Engineering an antibody Fv against FliW

The target was the bacterial flagellar assembly factor FliW: MKIVSKAYGEIEVDERQCIAFPNGLPGFERLNEFVLMDAHQQPFYWLQSTELVEVAFVMIDPHIFRPDYAVDPAPEDLEDLGFQDGDELLVFAILTIPEEQRRMTANLQGPILINKRNRVAKQIIHTDQRWQVRHNIFEELARTRAC

The starting binder was an antibody Fv: VH: EVKLHQSGAELVNPGASVKISCKAPGYTFTNNSIEWVKQRPGHGLEWIGEIRENTGGKNYNEKFKDKATFTADTSSNTAYMQLSSLTSDDSAVYYCAKGYGQYWGQGTTVTVSS VL: DIELTQSPSSMYASLGERVTITCKASQDILFFVNWFQQKPGKSPKTLIYHAVRLSDGVPSRFSGSGSGQDYSLIISSLEFEDMGIYYCLQKGYGLGTFGGGTKLELK

The site on FliW centred on a loop running from A39 to F44. It also took in strand residues, including L36, M37, D38, Y45 and L90, and helical residues, including Q17, I64, F138 and L141. Binder residues are marked HC for heavy chain or LC for light chain, while unmarked residues belong to FliW, and numbering is sequential along each chain. All structures and outcomes described here are a model's predictions, unverified by experiment.

The first candidate carried HC T55N, replacing a CDR-H2 threonine that lay against I11 and M37. Predicted affinity was essentially unchanged, and the starting sequence remained the working design. The asparagine left I11 but hydrogen-bonded to the D38 backbone, and further bonds formed nearby, so polar gains may have offset lost packing.

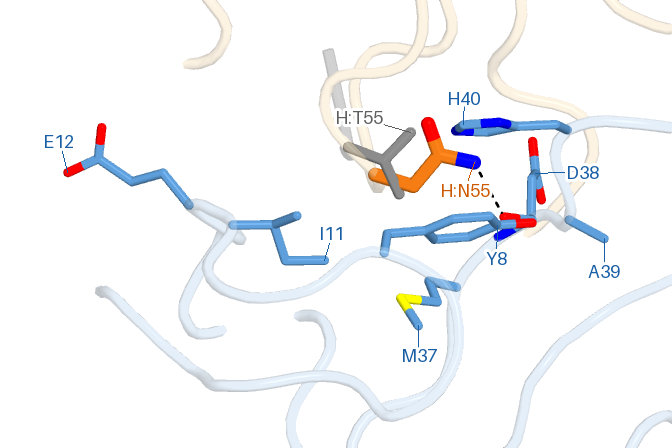
HC T55N near I11, M37 and D38, with the old side chain in gray, the new one in orange and target residues in blue. Each close-up shows one of several predicted models, with close polar atoms joined by dashes; the text counts only contacts that most of the models share.

Next came HC F29P + HC Y100F. The phenylalanine sat among I19, L36, L90 and R119, and the tyrosine rested on Q42. This candidate was predicted to bind far more weakly and could not be placed reliably on FliW. Proline may have distorted CDR-H1 while giving up hydrophobic contact, although the two effects could not be separated.

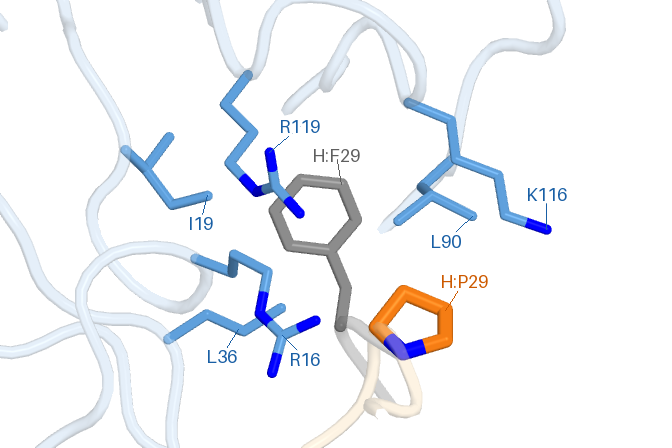
HC F29P with I19, L36, L90 and R119.

HC S33K lengthened a CDR-H1 serine that only grazed D38. Predicted affinity decreased sharply, and no dependable binding arrangement emerged. One possible cause was crowding or repulsion between the lysine and HC R52, which already occupied the space by D38 and H40.

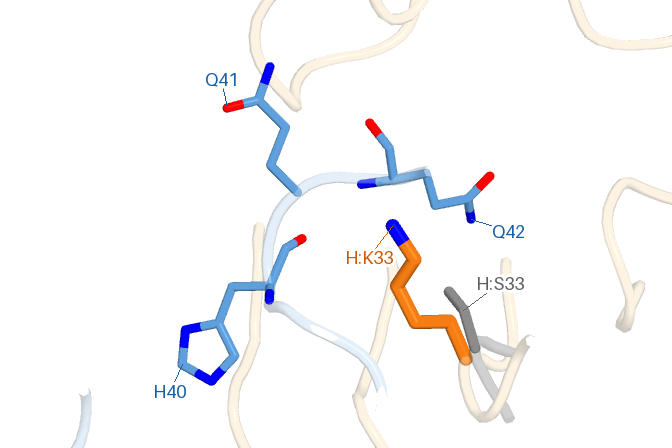
HC S33K overlaid on the working design's pose, beside H40, Q41 and Q42.

HC T55L put leucine in place of the threonine touching I11 and M37. The result was far inferior by the score, with no trustworthy model of the complex. Although these neighbours are hydrophobic, the space may have been too tight for a larger, wholly nonpolar side chain.

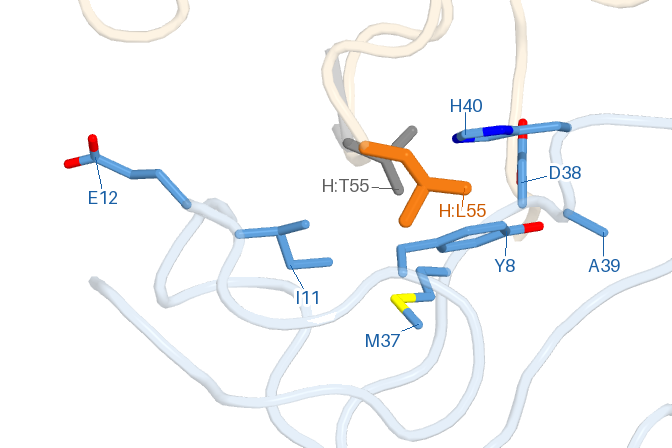
HC T55L overlaid on the working design's pose, near I11, M37 and D38.

In CDR-L2, LC R53H replaced an arginine that leaned on H63. Predicted binding was stronger, and this became the working design. The histidine settled against I64 and hydrogen-bonded to its backbone, suggesting that a compact polar ring suited this spot better than a long, flexible cation. Elsewhere, HC S33 and HC N54 gained bonds to Q42 and D38, respectively, while the CDR-L1 phenylalanines rearranged their contacts.

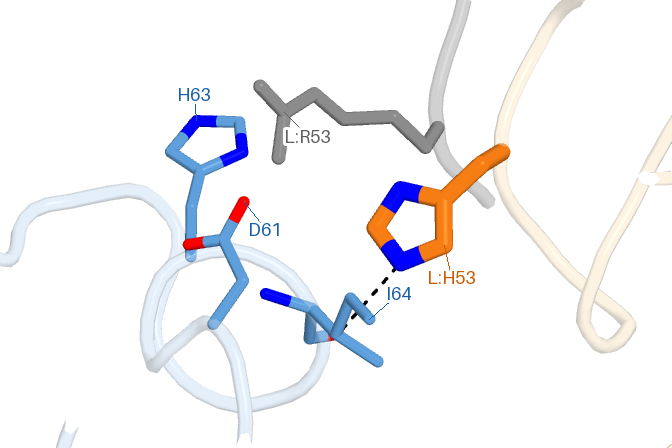
LC R53H with D61, H63 and I64.

HC T30L enlarged a threonine that rested on Y45. Predicted affinity decreased, so the swap was dropped. Leucine reached L36 and F92 as well as Y45, but the bond from HC S33 to Q42 disappeared. Fitting the extra bulk probably shifted CDR-H1 at a cost that the added packing did not repay.

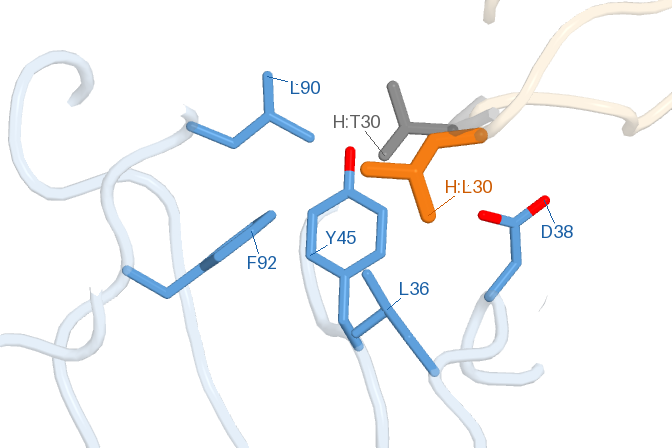
HC T30L with L36, Y45 and F92.

HC T30W + LC Y93G changed the same neighbour of Y45, together with a CDR-L3 tyrosine that brushed Q41. Predicted binding was much weaker, and the Fv's position was uncertain. Tryptophan may have been too large, in keeping with the leucine result, but glycine could also have loosened CDR-L3.

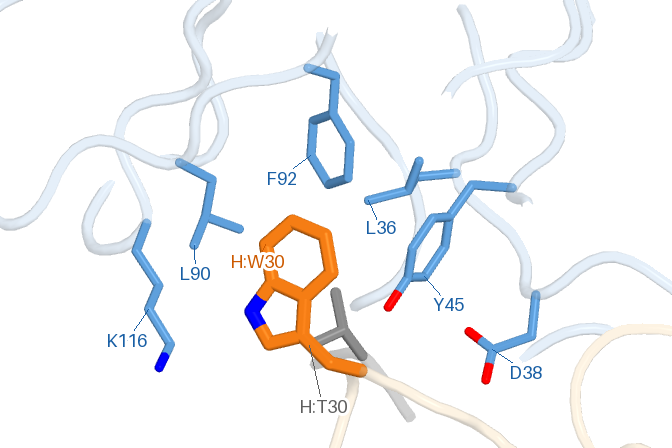
HC T30W overlaid on the working design's pose, near L36, Y45, L90 and F92.

The following candidate, HC T55V + LC F32H, altered the threonine on I11 and M37 and a phenylalanine lying against P43 and F44. By the score it was greatly inferior, and its contacts could not be assigned reliably. Valine removed a hydroxyl group, while histidine made a hydrophobic contact more polar; either might have been responsible.

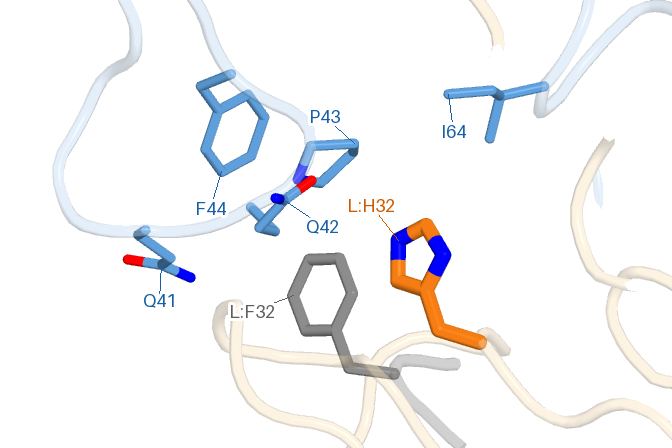
LC F32H with Q42, P43 and F44.

HC F29S exchanged the ring nestled among I19, L36, L90, I114 and R119 for a small polar group. A large decrease in predicted affinity followed, with no credible bound structure. This single swap suggested that the patch needed a substantial hydrophobic side chain to cover it.

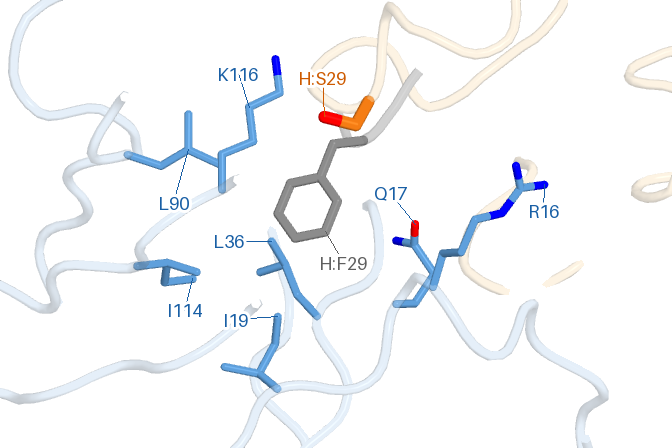
HC F29S overlaid on the working design's pose, among I19, L36, L90 and I114.

HC S33K + HC R52S replaced a serine bonded to Q42 and an arginine bonded to the backbone of A39 and H40. The pair was predicted to bind more tightly and was carried forward. Lysine took over those backbone bonds and lay along D38 and Q42, while the new serine hydrogen-bonded to D38, though HC N32 lost its bond there. Since HC S33K had fared so poorly with the arginine present, the loop apparently accommodated one long, positive side chain at this spot but not both.

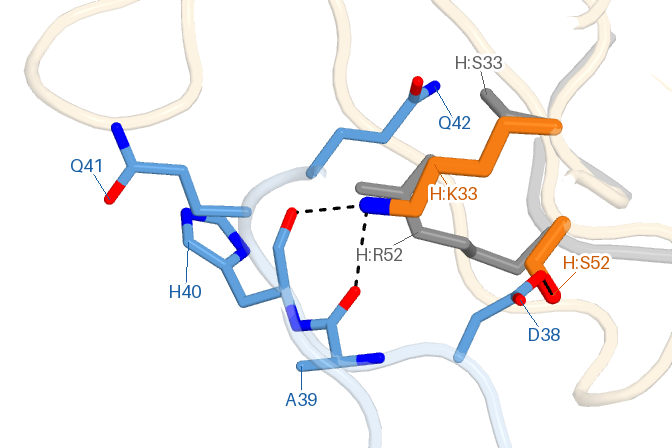
HC S33K + HC R52S with D38, A39, H40, Q41 and Q42.

HC T55N was then tried in this new background, where the threonine still touched I11 and M37. This time predicted binding was weaker, and threonine stayed. Asparagine again traded I11 for the D38 backbone, but now HC Y27 and HC F29 lost their bonds to Q17, which bonded to HC N54 instead. The same swap seemed to cost more once there were CDR-H1 bonds to Q17 to disturb.

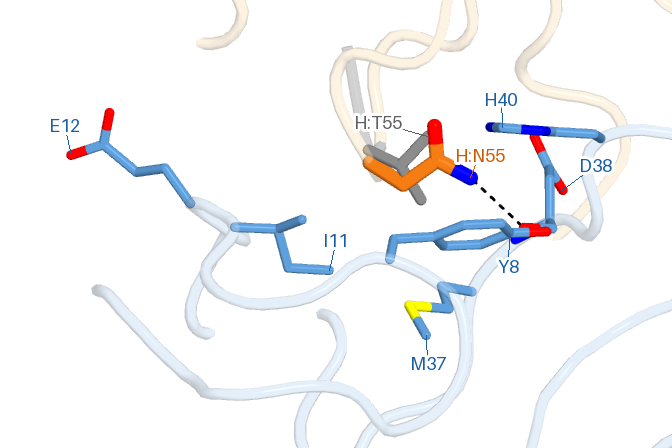
HC T55N with Y8, I11, M37 and D38.

HC K33S + LC V52R removed the lysine bonded to A39 and H40 and lengthened a valine that skimmed L141, T144 and R145. The candidate was inferior by the score and was set aside. Arginine gained a hydrogen bond to T144, but serine scarcely reached D38 and Q42, and the CDR-H1 bonds to Q17 were lost. Having no long, positive side chain to hold the central loop was a plausible cause, though neither swap was tested alone.

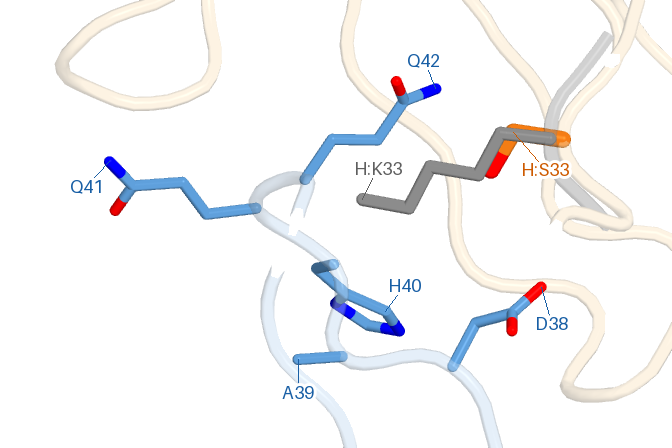
HC K33S with D38, A39, H40 and Q42.

In HC F29L + LC Y93N, the outgoing phenylalanine contacted Q17, I19, L36 and L90, whereas the tyrosine only brushed H40, Q41 and Q101. Predicted affinity increased, and both swaps entered the working design. Leucine kept the backbone bond to Q17 and fitted against Q17, L90 and R119, while asparagine remained peripheral. The framework residue HC T74 gained bonds to D14 and R16, although HC N31 lost its side-chain bond to Y45. A smaller hydrophobic residue may have let the heavy chain settle differently, but the gain could only be assigned to the pair.

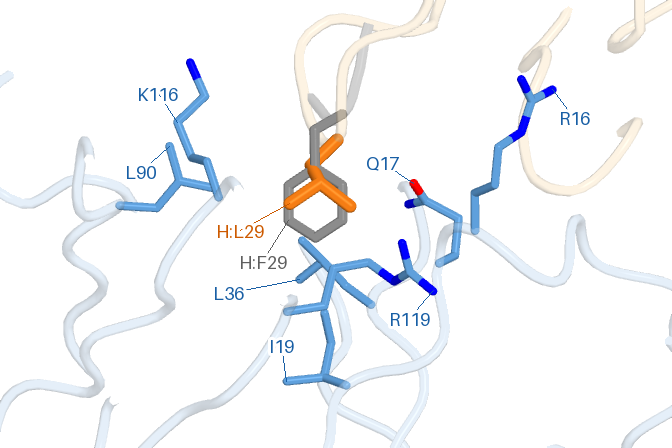
HC F29L with Q17, I19, L36, L90 and R119.

HC G57V added a side chain at a CDR-H2 position with no consistent target contact. Predicted binding stayed about level, and glycine was retained. Valine reached Y8, HC N31 regained its bond to Y45, and a backbone bond to Q41 passed from LC G92 to LC G94. The new contact was perhaps too peripheral to matter.

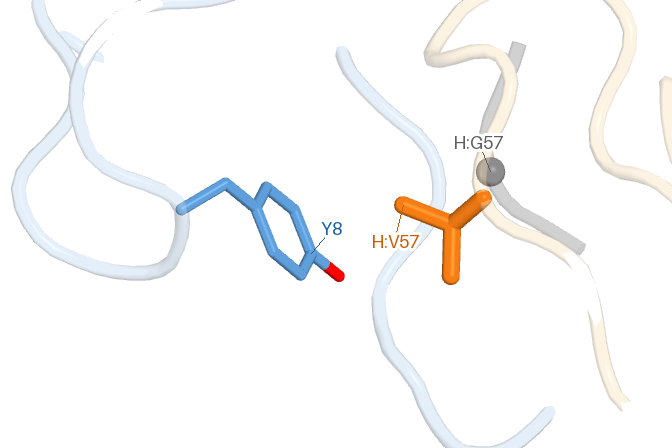
HC G57V with Y8.

HC N31G + HC T55N changed an asparagine whose backbone bonded to Y45 and the threonine resting on M37. This candidate was predicted to bind more weakly and was not kept. Glycine preserved the backbone bond, while the new asparagine exchanged M37 for a bond to the D38 backbone, and LC V52 lost touch with R145. Reduced packing or a more flexible CDR-H1 could have accounted for the decline.

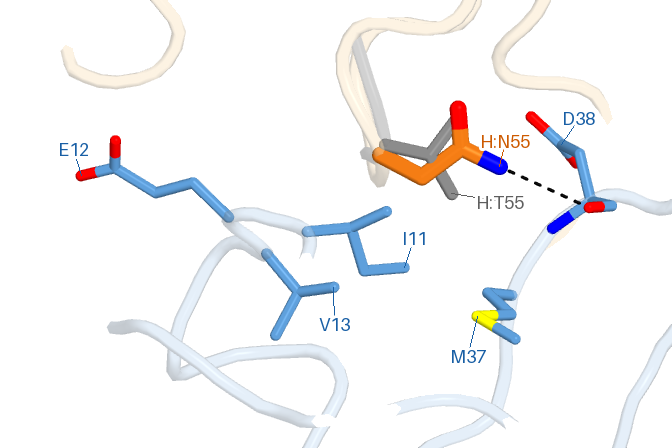
HC T55N with I11, V13, M37 and D38.

LC F31I replaced a CDR-L1 ring that spanned P43, F138 and L141. The two designs were comparable by the score, so the phenylalanine remained. Isoleucine held only L141, and light-chain contacts with R102 and Q41 were lost. New packing of HC L29 against I19 and L36, and of HC T30 against L90, may have compensated.

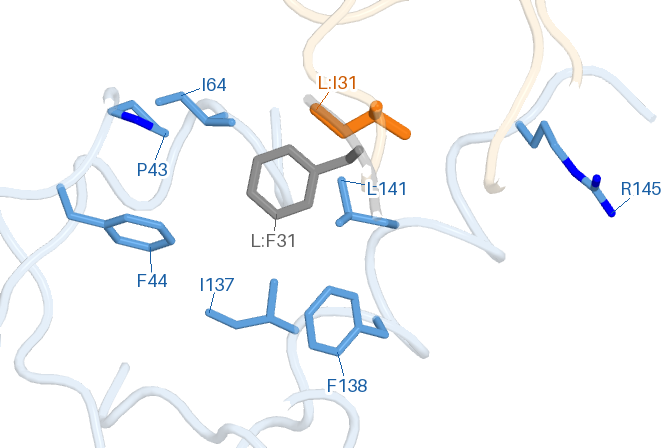
LC F31I with P43, F138 and L141.

LC G92L replaced a CDR-L3 glycine whose backbone bonded to Q41. Predicted binding was stronger, and the swap was adopted. The leucine itself hardly met Q41, and the backbone bond moved to LC N93. These contacts did not explain the gain, though replacing glycine may have steadied the loop.

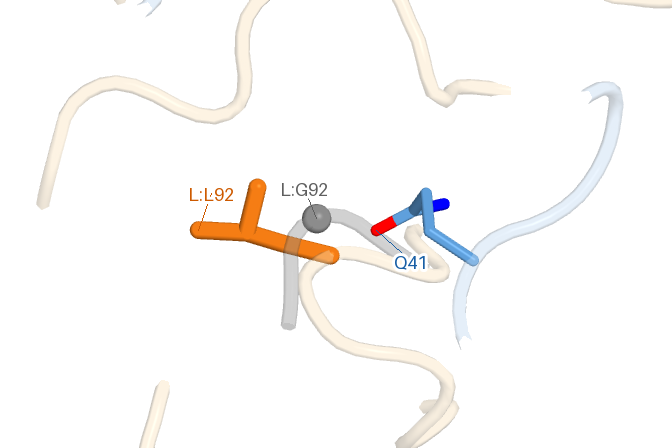
LC G92L with Q41.

That candidate was the best overall and was predicted to bind far more tightly than the start, with a confidently modelled interface. It carried HC F29L + HC S33K + HC R52S + LC R53H + LC G92L + LC Y93N.

Its sequence was: VH: EVKLHQSGAELVNPGASVKISCKAPGYTLTNNKIEWVKQRPGHGLEWIGEISENTGGKNYNEKFKDKATFTADTSSNTAYMQLSSLTSDDSAVYYCAKGYGQYWGQGTTVTVSS VL: DIELTQSPSSMYASLGERVTITCKASQDILFFVNWFQQKPGKSPKTLIYHAVHLSDGVPSRFSGSGSGQDYSLIISSLEFEDMGIYYCLQKLNGLGTFGGGTKLELK

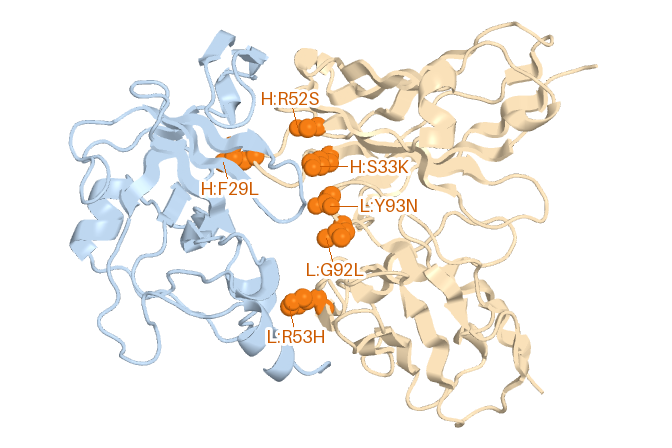
The final complex, with FliW in pale blue, the Fv in pale orange and the side chains that differ from the start as orange spheres.

The predictions favored a binder that gripped the stretch from D38 to Q42 through hydrogen bonds. That grip came from one long, positive side chain, HC K33, paired with the small, polar HC S52, and from CDR-L3 backbone bonds to Q41, with LC L92 preferred to glycine. Around this centre they favored a hydrophobic residue such as HC L29 against L90, compact threonines at HC T30 and HC T55 beside Y45 and M37, and the polar ring of LC H53 at I64. LC F32 covered P43 and F44, while LC F31, next to L141, tolerated another hydrophobic side chain.

The changes to avoid, by the same predictions, were serine in place of HC L29, bulky replacements for HC T30 or HC T55, and HC K33 together with HC R52. Candidates that broke the CDR-H1 bonds to Q17 were also disfavored. An added contact did not by itself raise predicted affinity, so each swap had to be judged together with what it displaced.